# Side-chain lessons from a minibinder against an acetyltransferase

The target was an acetyltransferase, or possibly one domain of it.

Target sequence: MEIIIVGNGGHSKVIQDMIDSLKNDSVVAILDDKYQVEFEQNGIKYGPLSLIRKYLYLHTKVVIAIGNNKIRKKIVHSLALKSDQYATLIHPSAVVSSNAKIGNGTVIMPNAVINTEAQIGEHCIINSSAIVEHENQIGHYTHLSPNVTLTGNVTVSEGVHIGAAATVIPNITIGRWSVIGAGSTVIQSIPANCTAVGSPTRIIEKIVIQDKFII

The binder was a minibinder of 73 residues.

Starting sequence: SYTDEDFENLHQSYLDADVDDIDNASPNFFNLKHGLTKASEGYYTDKDGKEYSVDEIDSIVYEQLADYIHSKQ

Computed backbone of the complex, before any changes:
């Protein structure tokens, strides 16, 4: 599979290393708006995101290698590509149940564990050694940082960022676009648009979002 | 059915949106045909009583836009 990477920051370097470890995959382009013109280096094309459709071919897939969940979503919506044009990348050392579902554009990093009947959305980052236990539901654009443990029947809604080494007890729901601090122990469900930290967690910030929807 | 102008306006809304406002365009587009009323935070009900999360609406609308853009290539 030939892969176009969008983004060339720190997370992109990790994704490039991952693709290099895959036997049947190769990087053909790295697109980032910090580049103003197209150039080539070591057989790889570089340039702004506007060039993406020039490099899309029948067997080419895209990965959005941007760590920030809102920026990653903004790029996906701006590109308006078909969902099946995004690659799902799974590191060979990850242990993934055959009964799990993983959305297009999601990346599963080394030593992650994805257990039975887990459902993982599109454009997620399941980082190194993260554990997604049985029947977990993970919304689109979620980032589980390294060594995060979700226990059974946890729901992580769209856009959530769970900081490194945080643990979530069973049957918890974490609301959309909330942030869980690194090393936290989540023992109660967290509303949308909150920042929660600590062991046990407490909410330290809630952003009130005005609905701009016109009905 | 949606017009070409409807899709072009939707795409422009995604392009223009601040990263914090990206989720507003999809419900507005969906409402043009389905008649949405806010049921609770993050949830809408259409004119036939069917409930949708904002994530479901966004996924549906995104796929319709992607199909439209693909058809113009």
């Amino acid at each position: 599979m030939e892969i176009i990477i969008v983004g060339n920051g720190g997370h992109s370097k990790v994704i490039q290393d991952m693709i290099d470890s895959l036997k049947n995959d190769s990087v053909v382009a790295i697109l980032d708006d910090k580049y103003q013109v197209e150039f080539e280096q070591n057989g790889i094309k570089y340039g702004p995101l506007s060039l993406i459709r020039k490099y899309l071919y029948l067997h080419t897939k895209v990965v959005i290698a941007i760590g920030n969940n809102k920026i990653r979503k903004k790029i996906v919506h701006s590109l308006a590509l078909k969902s099946d044009q995004y690659a799902t990348l799974i590191h060979p050392s990850a242990v993934v149940s055959s009964n799990a579902k993983i959305g297009n554009g999601t990346v599963i990093m080394p030593n992650a564990v994805i257990n039975t009947e887990a459902q993982i959305g599109e454009h997620c980052i399941i980082n190194s050694s993260a554990i997604v236990e049985h029947e977990n539901q993970i919304g689109h654009y979620t980032h589980l940082s390294p060594n995060v443990t979700l226990t059974g029947n946890v729901t992580v809604s769209e856009g959530v960022h769970i900081g490194a080494a945080a643990t979530v007890i069973p049957n918890i729901t974490i609301g959309r676009w909330s942030v869980i601090g690194a090393g936290s122990t989540v023992i109660q469900s967290i509303p949308a648009n909150c920042t929660a930290v600590g062991s046990p967690t407490r909410i330290i910030e809630k952003i009130v979002i005005q609905d701009k929807f016109i009905i | 059915s949606y017009t070409d102008e409807d899709f072009e306006n939707l795409h422009q809304s995604y392009l223009d949106a601040d990263v914090d406002d990206i989720d507003n365009a999809s419900p507005n587009f969906f409402n043009l045909k389905h008649g949405l009323t806010k049921a609770s935070e993050g949830y809408y009900t259409d004119k036939d009583g069917k409930e949708y999360s904002v994530d479901e609406i966004d996924s549906i609308v995104y796929e319709q836009l992607a199909d439209y853009i693909h058809s113009k290539q």

The site centered on a lysine-rich target helix bearing K70, I71, K73, K74, V76, H77 and S78, followed by a loop with A80, L81 and K82. It also included E158, R176 and a C-terminal stretch containing D211, K212 and F213. The binder met this surface mainly through three helices.

All structures and binding effects described here were computed, and would need experiments to confirm them. Each mutant was made from the best design so far, the incumbent, and compared with it.

## 1. A17Q

Binder A17, in the loop after helix 1, made a backbone hydrogen bond to target K74. The takeaway for A17Q was that predicted binding deteriorated sharply, so the starting design remained the incumbent.

Q17 only grazed K74, and the binder shifted. Binder V19 lost its packing against K74, D20 its salt bridge to target K70, and N28 its contact with target F213. The longer side chain may have fitted poorly where this loop approached the target helix.

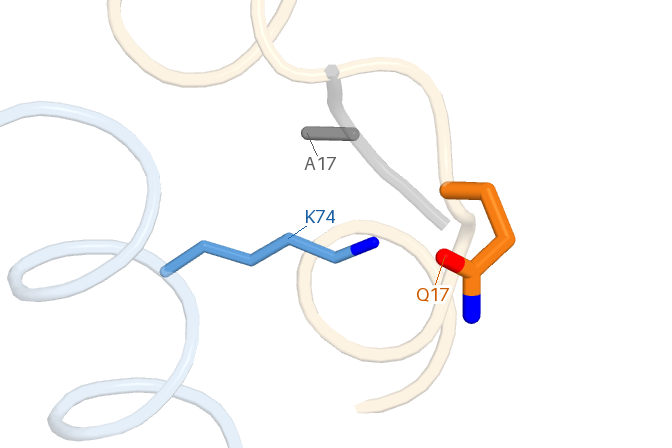
A17Q near target K74, with the old side chain in gray, the new one in orange and the target residue in blue. These views use one predicted model apiece and draw its polar contacts as dashes; the discussion ignores those that don't recur across predictions.

## 2. G42D, E56Q and I69M

Binder G42, in a loop, and E56, in helix 3, had no lasting target contacts, while I69, also in helix 3, brushed target R53 and A80. The predicted effect of G42D, E56Q and I69M on binding was favorable, and this mutant became the incumbent.

D42 lightly touched target R176, Q56 remained without a partner, and M69 brushed A80. Binder V19 gained packing against target K70. An acidic side chain near R176 plausibly added attraction, but this comparison could not assign credit to one mutation.

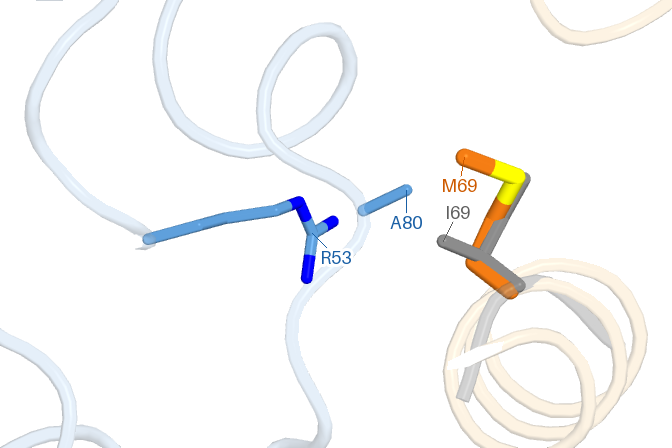
I69M beside target R53 and A80.

## 3. S59D

Binder S59, in helix 3, made only glancing contact with target H140. The sequence containing S59D was predicted to bind about as tightly as the incumbent, and was not kept.

D59 formed a hydrogen bond to H140, while binder N28 lost one to the backbone of target I214. The gain and the loss may have canceled.

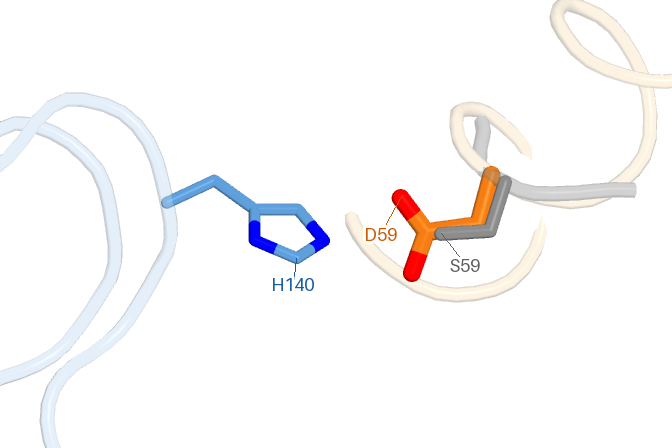
S59D beside target H140.

## 4. L15K

Binder L15, in helix 1, rested against target S78 and made a backbone hydrogen bond to K74. When L15K was evaluated for its effect on binding, the prediction was favorable, and the mutation joined the incumbent.

K15 kept both contacts, as lysine's long hydrocarbon stem can pack much like leucine. Nearby, binder H11 gained packing against target A80, and Y14 gained a backbone hydrogen bond to K74. The benefit probably reflected better seating of helix 1, since the new charge formed no salt bridge with the target.

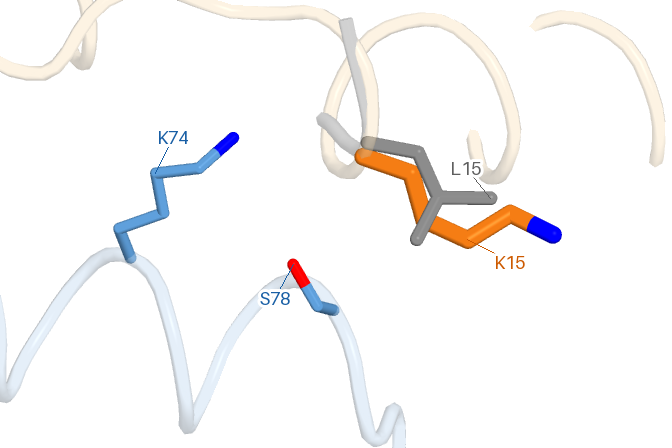
L15K with target K74 and S78.

## 5. D58A

Binder D58, in helix 3, formed a salt bridge with target K73 and a hydrogen bond to H77, but also lay near the like charge of E158. Predicted binding by the D58A mutant trailed far behind that of the incumbent, and D58 stayed.

A58 had no stable contact with the target. The binder shifted, losing the H11 and Y14 contacts gained with L15K. The carboxylate's two polar interactions apparently outweighed any repulsion from E158.

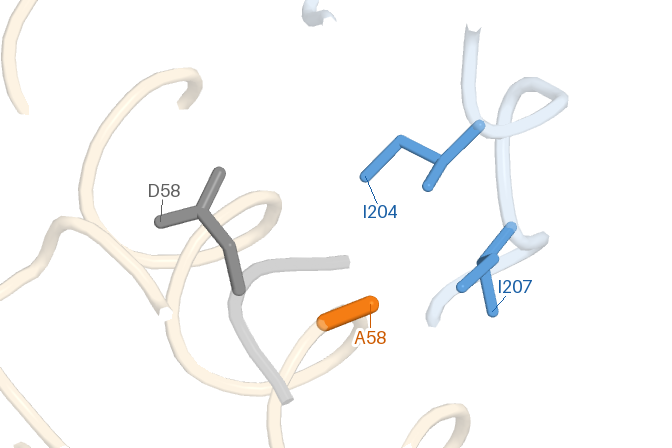
D58A in superimposed binders, with target I204 and I207.

## 6. Y14F and K38R

Binder Y14, in helix 1, lay against target H77 and made a backbone hydrogen bond to K74. Binder K38, in strand 1, had no persistent partner. Computationally, the binder carrying Y14F and K38R bound far less favorably than the incumbent, and it was discarded.

The mutant could not be placed reliably on the target, so no new contacts explained the result. Loss of the tyrosine hydroxyl was one possible cause, but its effect could not be separated from that of the bulkier arginine.

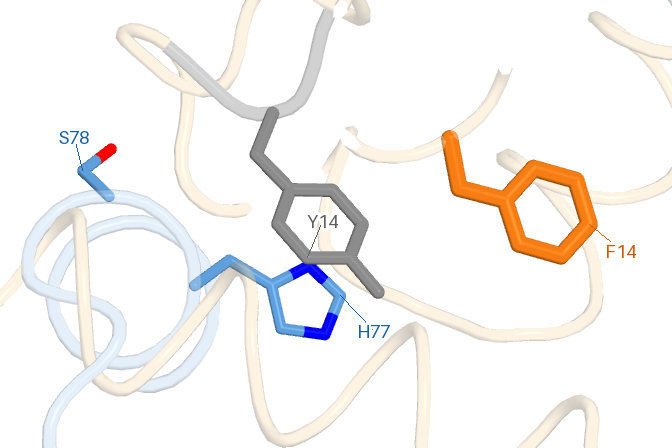
Y14F overlaid on the incumbent's pose, with target H77 and S78.

## 7. D21K, Y44F and D67S

Binder D21, in helix 2, and Y44, in strand 2, lacked stable contacts in the incumbent, whereas D67, in helix 3, formed a salt bridge with target K82. For D21K, Y44F and D67S, the takeaway was that modeled binding deteriorated, and none was retained.

F44 packed against target F213, but K21 sat near the like charge of target K212, and S67 gave up the salt bridge. Binder H11 also lost its contact with A80, and Y14 and K15 their backbone hydrogen bonds to K74. Poorer charge matching at two target lysines likely outweighed the added aromatic packing.

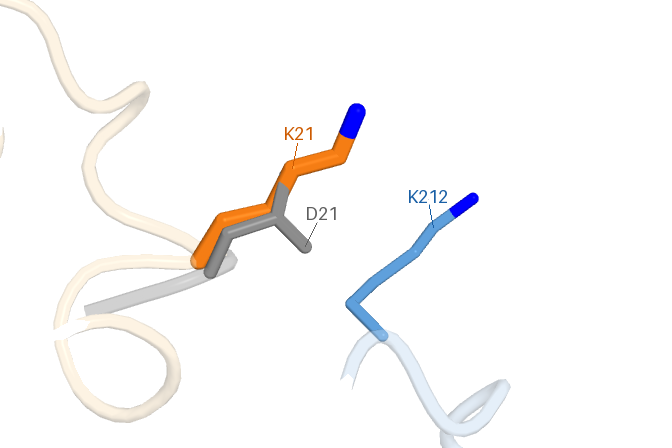
D21K beside target K212.

## 8. N31F and D42R

Binder N31, in helix 2, had no regular contact, and loop residue D42 skimmed target R176 and A192. The computed effect of N31F and D42R on binding was strongly unfavorable, leaving the incumbent in place.

Neither F31 nor R42 engaged the target steadily. The binder moved, losing the same helix 1 contacts as in mutant 7. Reversing the charge near R176 may have caused repulsion, although the large phenylalanine could also have contributed.

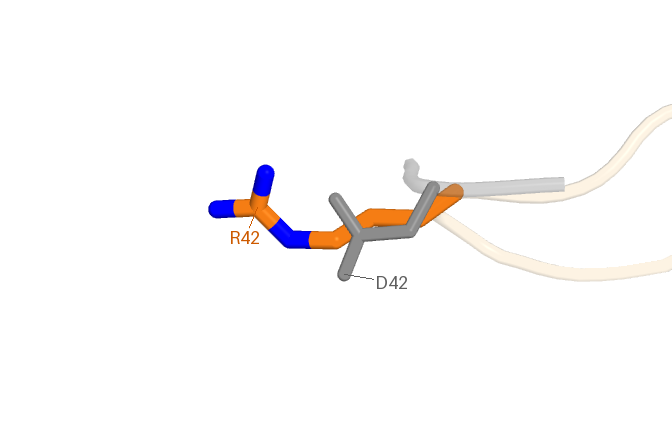
D42R in superimposed binders, with no target residue near enough to be drawn.

## 9. M69I

Binder M69 made light contact with target R53 and A80, and M69I restored the starting residue. Predicted binding by this mutant resembled that of the incumbent, so M69 stayed.

I69 brushed the same two residues, and binder K38 gained packing against target D211. Either hydrophobic side chain seemed adequate at this peripheral position, suggesting that the gain in mutant 2 owed more to G42D, E56Q or both.

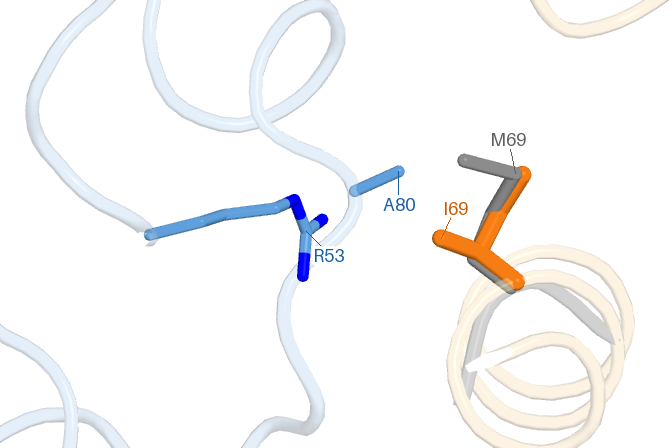
M69I with target R53 and A80.

## 10. A17M and N24E

Binder A17 made its backbone hydrogen bond to target K74, while N24, in helix 2, had no consistent partner. A17M and N24E were evaluated together, and the call on predicted binding was unfavorable. Neither was carried forward.

M17 kept the backbone bond, and E24 grazed target F213. New hydrogen bonds linked binder Y14 to target S78 and binder D23 to target W177, and M69 packed against A80. However, binder H11 lost A80, and Y14 and K15 lost their bonds to K74. As with A17Q, extra bulk at position 17 may have disturbed neighboring contacts, though N24E could have shared the blame.

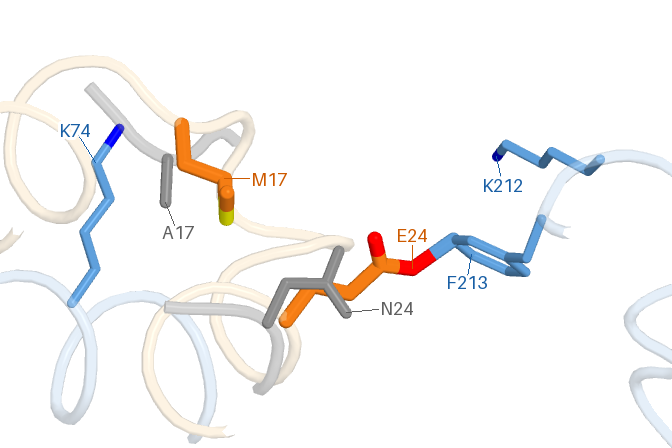
A17M and N24E with target K74, K212 and F213.

## 11. D16P and L36M

Binder D16, at the end of helix 1, just reached target K74, and loop residue L36 had no lasting contact. Modeled binding by the mutant with D16P and L36M fell far short of the incumbent's, and both mutations were dropped.

No dependable bound arrangement emerged. Proline lacks an amide hydrogen and restricts the backbone, so it may have distorted the segment that hydrogen-bonded to K74. L36M was not tested separately.

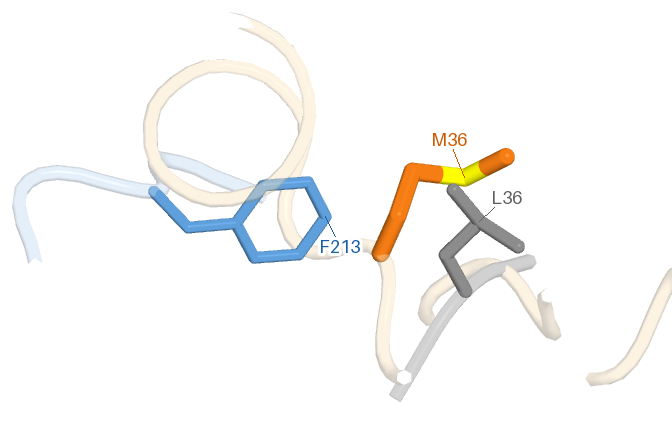
L36M overlaid on the incumbent's pose, with target F213.

## 12. N24Q and P27I

Binder N24 and P27, both in helix 2, had no stable target contacts in the incumbent. Computationally, the binder carrying N24Q and P27I bound more favorably, and it became the new incumbent.

Q24 packed against target K212 and hydrogen-bonded to its backbone, while I27 lay against F213. Binder I22 and D58 gained packing against target H77, although Y14 lost its backbone bond to K74. Glutamine's extra methylene probably supplied reach, and isoleucine offered the aromatic ring a hydrophobic partner while perhaps regularizing the helix. Their separate contributions remained unknown.

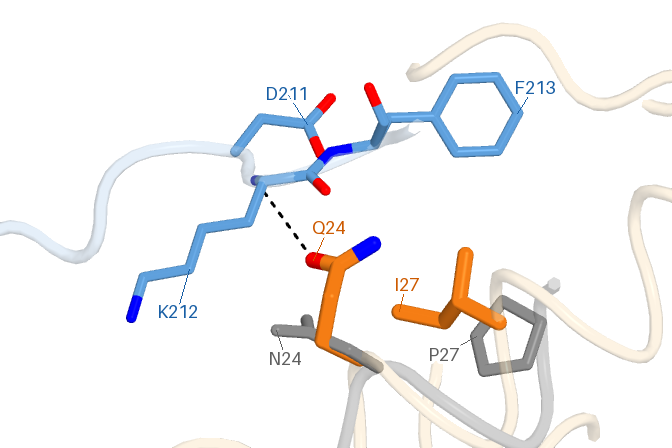
N24Q and P27I with target D211, K212 and F213.

## 13. E41Y

Binder E41, in a loop, made marginal contact with target I209. The takeaway for E41Y was a steep decline in predicted binding, and the incumbent stood.

The binder adopted a different pose, in which Y41 packed against target G7, D32, D33, I66 and I75 and hydrogen-bonded to both the side chain and backbone of D33. The tyrosine apparently favored another patch at the expense of the established interface. Rich contacts at one residue did not ensure a better complex.

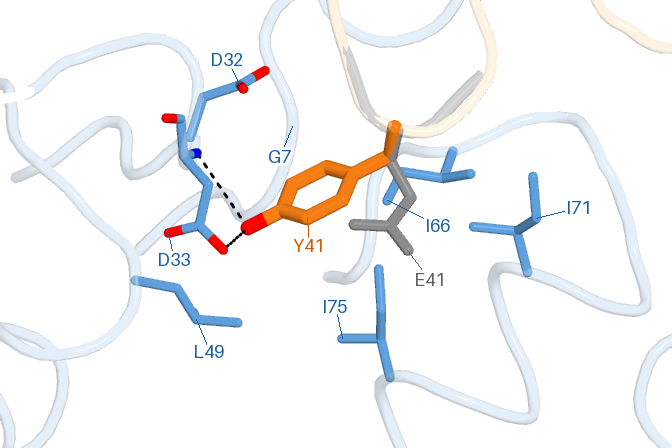
E41Y in superimposed binders, with target G7, D32, D33, L49, I66, I71 and I75.

## 14. K38Q and D58Y

Binder K38 rested against target D211. Binder D58, still near target E158, formed its salt bridge with K73 and both hydrogen-bonded to and packed against H77. The predicted effect of K38Q and D58Y on binding was highly unfavorable, and neither was kept.

Q38 made no steady contact, and Y58 traded the aspartate's interactions for packing against target R176. Binder V19, I22 and V54 lost their packing against target I71, K73 and R176, respectively. Together with D58A, this suggested that position 58 needed its carboxylate, although K38Q may have added to the loss.

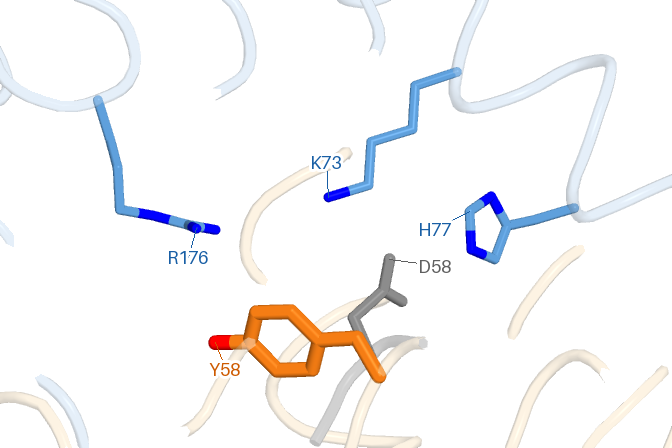
D58Y with target K73, H77 and R176.

## 15. K15L, K38R and M69R

Binder K15 made a backbone hydrogen bond to target K74 and packed against S78. Binder K38 lay against target D211, and M69 brushed target R53 and A80. The sequence containing K15L, K38R and M69R was predicted to bind with roughly unchanged tightness, so the incumbent remained.

L15 kept the packing but lost the hydrogen bond, R38 added a salt bridge with D211, and R69 brought positive charge near R53. The salt bridge may have offset the other changes. Because K38R was tolerated here, Y14F became the likelier cause of the loss in mutant 6, although the backgrounds differed.

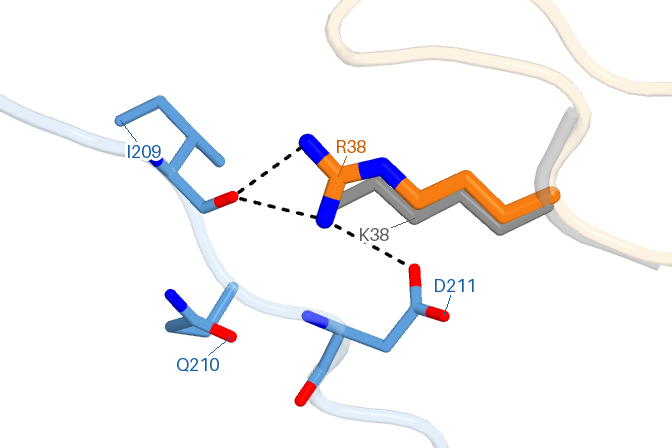
K38R with target I209, Q210 and D211.

## What this target wanted from a binder

The best design was mutant 12, which carried L15K, N24Q, P27I, G42D, E56Q and I69M. Its predicted binding was far better than that of the starting design, and its interface was modeled with confidence.

Final sequence: SYTDEDFENLHQSYKDADVDDIDQASINFFNLKHGLTKASEDYYTDKDGKEYSVDQIDSIVYEQLADYMHSKQ

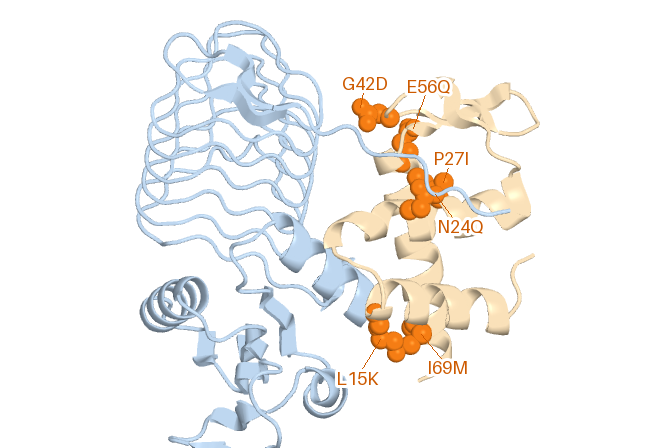
The whole final complex, with the target in pale blue, the binder in pale orange and the side chains that differ from the start as orange spheres.

The predictions favored acidic binder side chains facing the target's basic residues. The clearest case was D58, against target K73 and H77. In the final model, binder D20 also paired with K70, D21 with K212, D23 with K73 and R176, D55 with R176, and D67 with K82. Binder V19, I22 and Y62 supplied hydrophobic and aromatic packing along the target helix, though none was mutated.

Around target K74, H77 and S78, the predictions favored lysine at binder position 15, a small alanine at 17 and probably tyrosine at 14. Against target K212 and F213, they favored the combination of a hydrogen-bonding glutamine at 24 and a hydrophobic isoleucine at 27. Positions 59 and 69 appeared more permissive.

The predictions argued against replacing binder D58, enlarging A17 or placing tyrosine at 41. Less certainly, because these mutations came in combinations, they disfavored proline at 16, loss of the acid at 67, and positive charges at 21 and 42, near target K212 and R176.